Designing a minibinder for a DUF4440 domain-containing protein

The target is a DUF4440 domain-containing protein from Croceibacterium.

Target sequence: MVGNTTNTAPAQLADATVLDAIETEMDRTAAGWNSGDMALFLSVYSPSRQTSFVTDKGLLRGVPAMEAMYRQAYDFDDAAKRGTLSFERLDFRPLGPSHALYIARYTVAVPGAQPVSGVTSLVWERYAEGWRIIADHSG

Starting binder sequence: QDRWAVLDELAARAADEDDLDLMAALVEMAYELYKQTGDKESYREFMARLVKAYERYWERRYQ

All structures and binding effects here are computed rather than measured, and may be mistaken.

1. With the starting design as the template, the best design so far, which way does the replacement Y31Q shift affinity? Sharply downward, by prediction. Y31, on the binder's second helix, rests against target R71 and hydrogen-bonds to target D77. Glutamine can also form hydrogen bonds, but probably lacks the reach and broad face to serve both partners. The mutant cannot be placed reliably on the target, and the template stays.

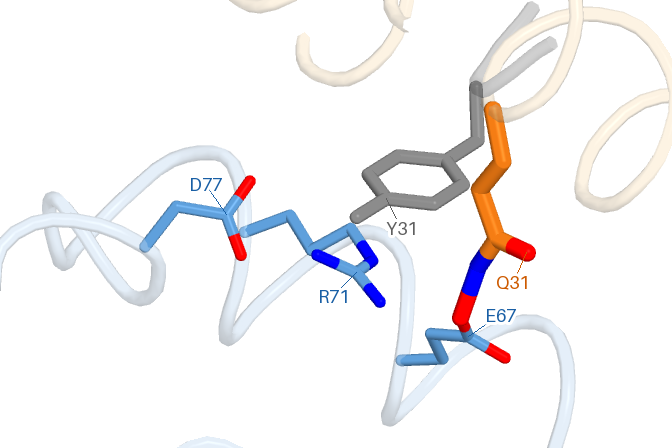
Y31Q near target E67, R71 and D77, with the old side chain gray, the new one orange and target residues blue. Throughout, dashed lines are the polar contacts of just the one model drawn; the description keeps to bonds found in a majority of the models.

2. Should W58V be considered a downgrade from the template? Yes, a predicted downgrade. W58, on the binder's third helix, lies against target R49 and R61. A large aromatic ring suits the long side chains of arginines, and valine is presumably too small to span them. The mutant's binding position is uncertain, and W58 stays.

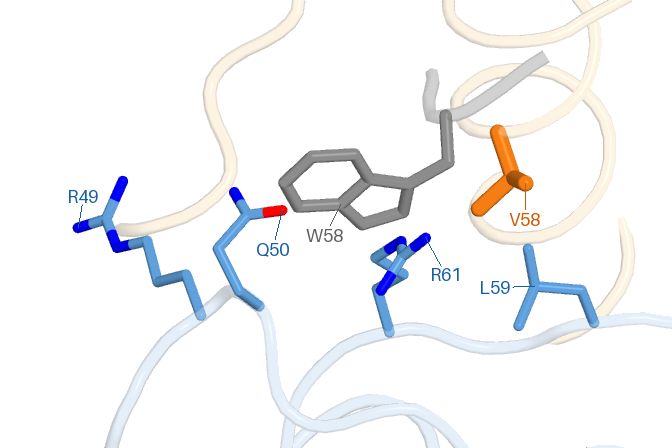
W58V with target R49, Q50, L59 and R61.

3. Is the A48V mutant a better binder than the template? No, it is predicted to be poorer. A48, on the binder's third helix, touches target Q72. A branched valine may crowd this spot, and it favors helices less than alanine does, though there is no dependable model of the complex to check. The template is unchanged.

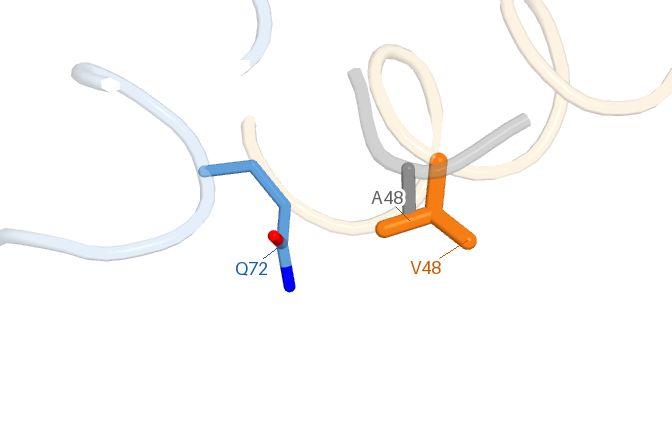
A48V beside target Q72, overlaid on the template's pose.

4. In which direction does Y54F move affinity? Upward; predicted affinity rises. Both rings sit against target P64 and A65 from the binder's third helix, so the contacts do not explain the gain. Perhaps this nonpolar patch prefers a ring without a hydroxyl to bury. Y54F enters the template.

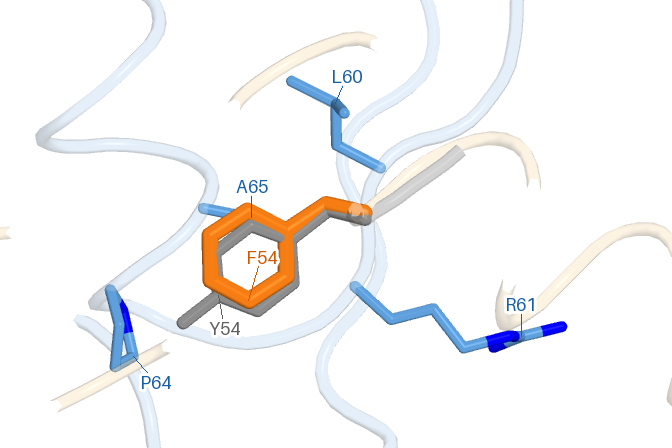
Y54F with target L60, R61, P64 and A65.

5. Does A48G count as a step down from the template? No, it is a predicted step up. Glycine gives up most of alanine's contact with target Q72, and binder K35 loses its salt bridge to target D77. Neither loss explains a gain, but together with A48V the result suggests that less bulk here lets the helix sit more comfortably. A48G is carried forward.

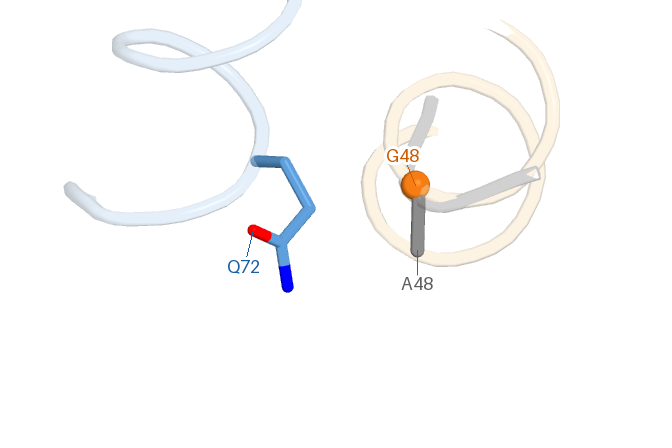
A48G beside target Q72.

6. Which way does E55Q push affinity? Upward, according to the prediction. Glutamine keeps glutamate's contact with target L60 and adds a hydrogen bond to the backbone of target K57, although binder D21 loses its salt bridge to target R49. A neutral amide can donate a hydrogen bond and probably sits more easily beside leucine than a charge does. This third-helix replacement joins the template.

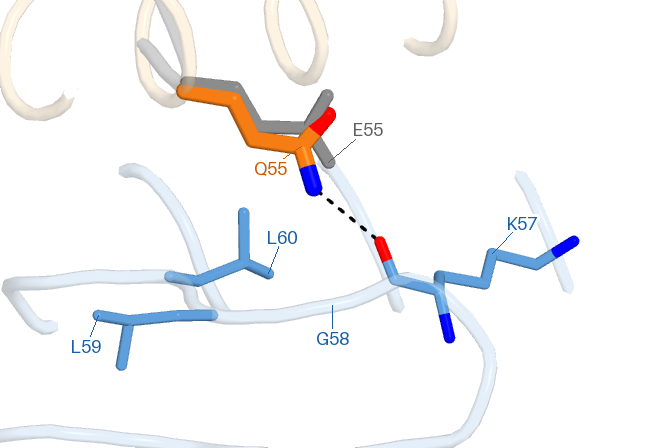
E55Q with target K57, G58, L59 and L60.

7. Is the double mutant R44A and L50H a downgrade? Yes, a large one is predicted. On the binder's third helix, R44 hydrogen-bonds to the backbone of target Q72 and A73, while L50 only grazes target A68. Alanine cannot make those side-chain bonds, and histidine may disturb the packing around position 50. No trustworthy arrangement emerges for the mutant, and the blame cannot be divided. Neither replacement is kept.

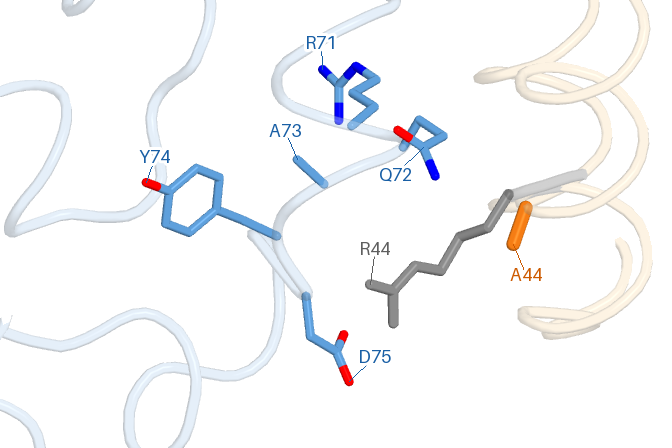
R44A overlaid on the template's pose, with target R71, Q72, A73, Y74 and D75.

8. Does Y43E make a better binder than the template? No, the prediction is a far poorer one. Y43, on the binder's third helix, both leans on target R71 and hydrogen-bonds to it. Glutamate could in principle pair with arginine, yet the mutant finds no convincing fit. The ring's surface seems to matter more than an opposite charge, and Y43 remains.

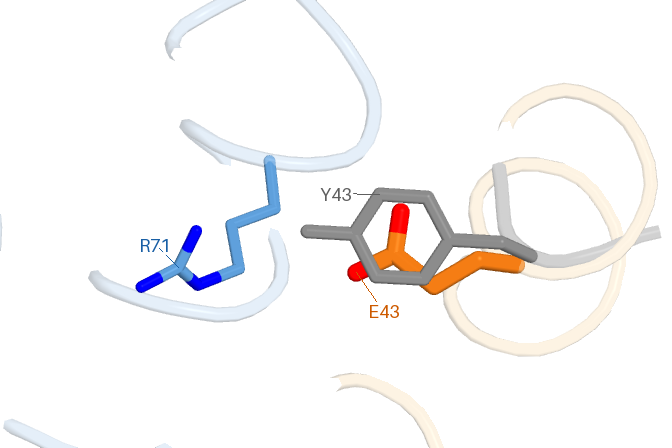
Y43E beside target R71, overlaid on the template's pose.

9. Where do E28K and R44K together take affinity? Upward; it is expected to rise. On the binder's second helix, E28 sits near the equally negative target E67, and K28 turns that likely repulsion into a salt bridge. Binder K44 trades arginine's backbone hydrogen bonds for a salt bridge with target D75, while binder Y43 loses its hydrogen bond to target R71. Both lysines complement acidic neighbors, but neither can be credited alone. Both enter the template.

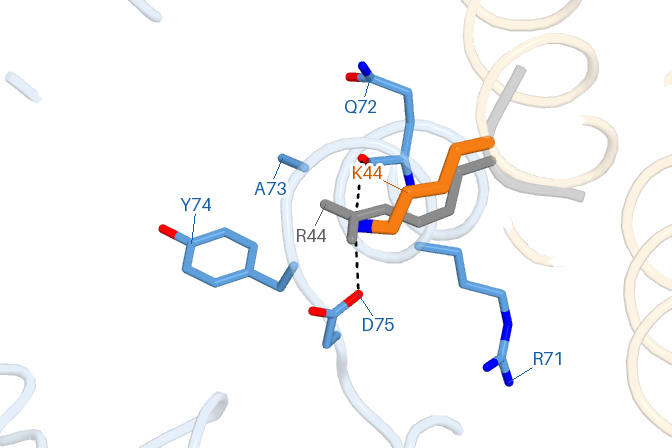
R44K with target R71, Q72, A73, Y74 and D75.

10. Should Y31Q combined with F54I be rated below the template? Yes, far below in predicted binding. Binder Q31 still touches target R71, but hydrogen-bonds to target E67 in place of D77. Binder I54 keeps target A65 and lets go of P64. Elsewhere, binder Q55 gains a hydrogen bond to the backbone of target L59, and binder V27 loses touch with target A68. Y31Q was very costly by itself earlier and could account for the drop, leaving the effect of F54I unknown. The template stands.

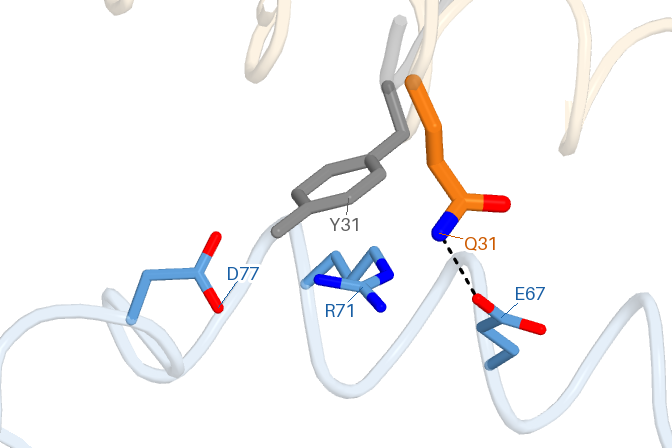
Y31Q with target E67, R71 and D77.

11. On the present template, does W58V give a better binder? No, it is predicted to bind far more poorly. Binder W58 now covers target Q50 as well as R49 and R61, and the valine mutant again has no well-defined placement. The gains elsewhere apparently cannot stand in for this ring, so it stays.

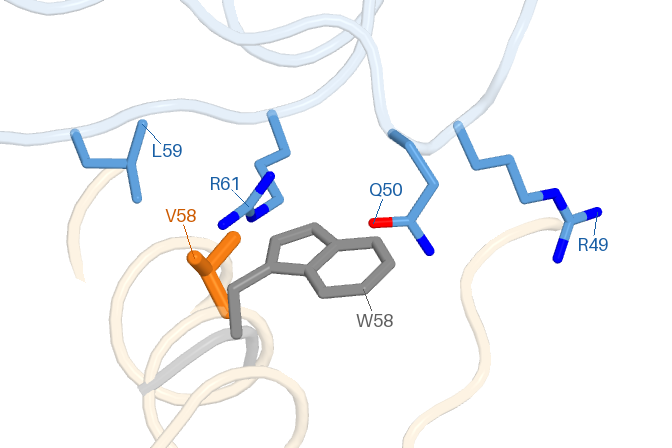
W58V overlaid on the template's pose, with target R49, Q50, L59 and R61.

12. How does K44N shift affinity? Steeply downward, by prediction. The salt bridge from binder K44 to target D75 disappears, and asparagine merely brushes target R71 and Q72. Binder K40 also stops nestling against D75. This position appears to need a long, positive side chain, and the template keeps its lysine.

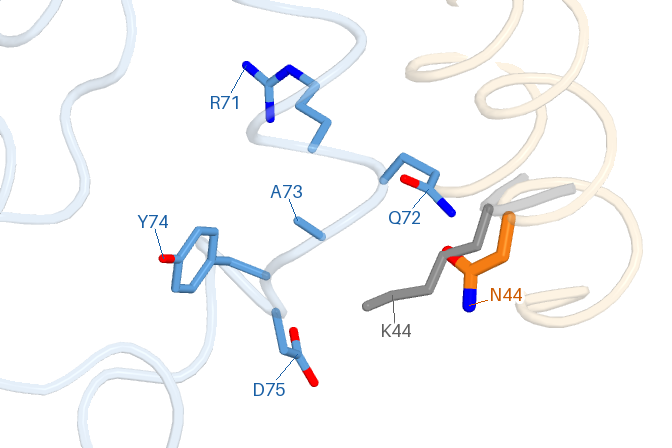
K44N with target R71, Q72, A73, Y74 and D75.

13. Is L20E a downgrade from the template? Yes, weaker binding is expected. On the binder's second helix, glutamate keeps leucine's contact with target R49 and adds a salt bridge to it, so the contacts do not explain the loss. One possibility is that another negative charge sits poorly among binder D18, D19 and D21. L20 is retained.

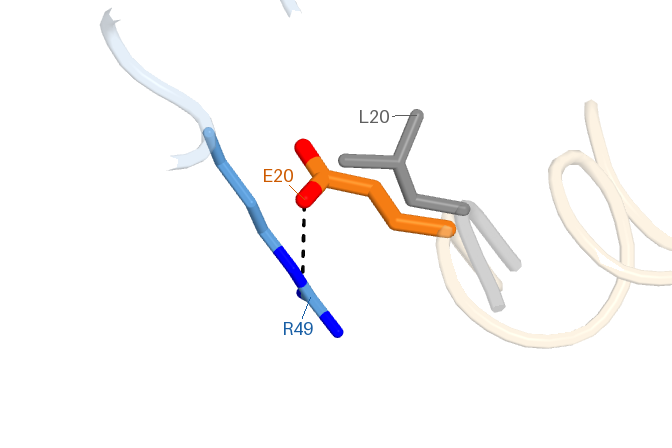
L20E beside target R49.

14. Does the V27K mutant bind better than the template? No, much worse, as modelled. V27, on the binder's second helix, fits against target E67 and A68. Lysine might seem a natural partner for E67, but the mutant cannot be positioned with any certainty. A long, charged side chain may simply not fit here, and the template is unchanged.

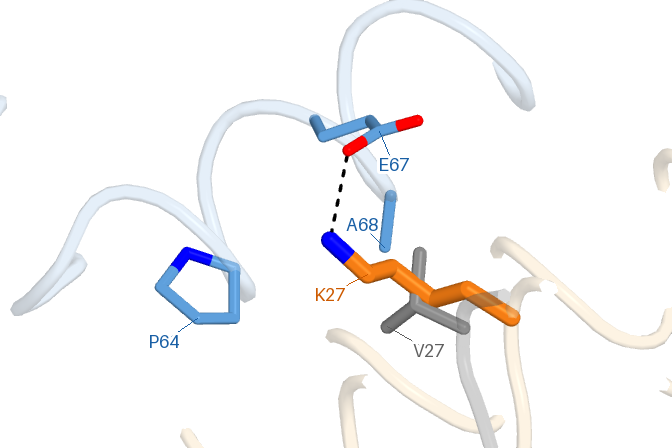
V27K with target P64, E67 and A68.

15. Which way does V27M move affinity? Downward, with a large predicted drop. Methionine is nonpolar, like the valine that meets target E67 and A68, yet it too yields no reliable complex. Since charged and uncharged replacements both fare badly, length or shape is the likelier problem. V27 stays.

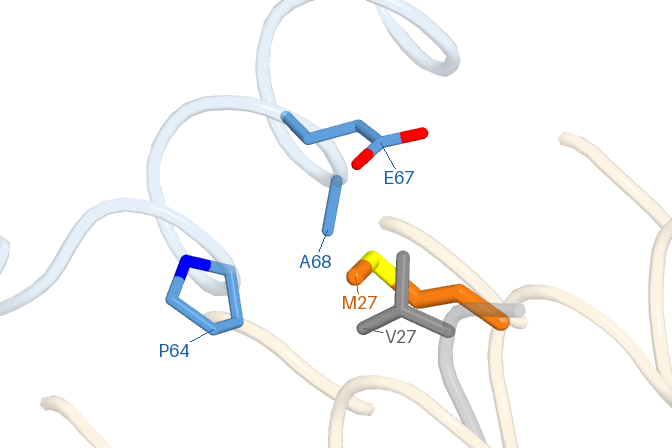
V27M with target P64, E67 and A68.

16. Should D2T together with W58V be considered a step down? Yes, a large predicted one. Binder position 2 lies in a loop and makes no lasting target contact as either residue. Binder V58 reaches target R61 but loses tryptophan's contacts with target R49 and Q50. W58V alone does great harm on this same template, so it is the probable cause. Neither replacement is adopted.

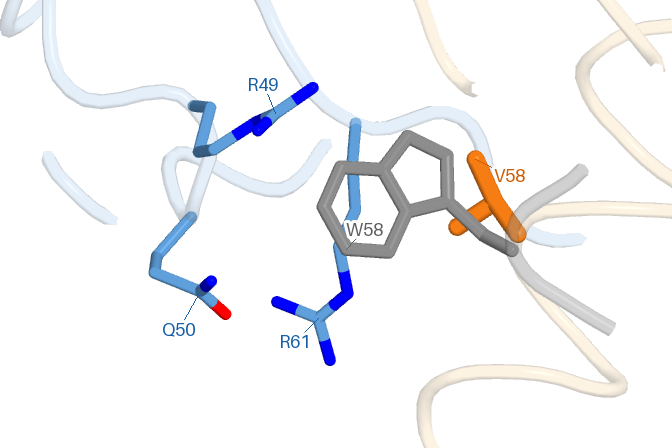
W58V with target R49, Q50 and R61.

The best design overall is mutant 9, which carries E28K, R44K, A48G, Y54F and E55Q and is predicted to bind far better than the start. Its interface is modelled with confidence and includes the salt bridges from binder D21 to target R49 and from binder K35 to target D77, both of which dropped out along the way.

Final binder sequence: QDRWAVLDELAARAADEDDLDLMAALVKMAYELYKQTGDKESYKEFMGRLVKAFQRYWERRYQ

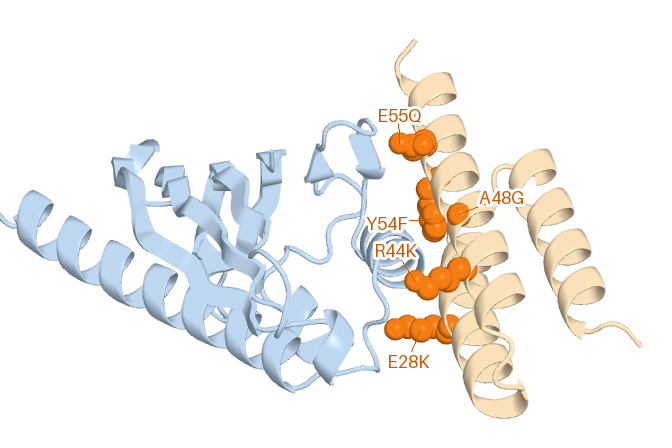
The whole final complex, with the target pale blue, the binder pale orange and side chains that differ from the start as orange spheres.

For this target, the predictions favor aromatic side chains laid against its arginines: binder Y31 and Y43 at target R71, with Y31 also bonding to target D77, and binder W58 across target R49 and R61. They favor long, positive side chains facing its acids, with binder K44 at target D75 and, though tested only in a pair, binder K28 at target E67. Binder position 54 does best with phenylalanine against target P64 and A65, and position 55 with a neutral amide beside target K57 and L60. Where space seems tight, they prefer compact binder residues, valine at 27 and glycine at 48. They argue against trading the aromatic rings for smaller side chains, shortening position 44, enlarging 27 or 48, and placing glutamate at 20 or 43 merely because a target arginine is near.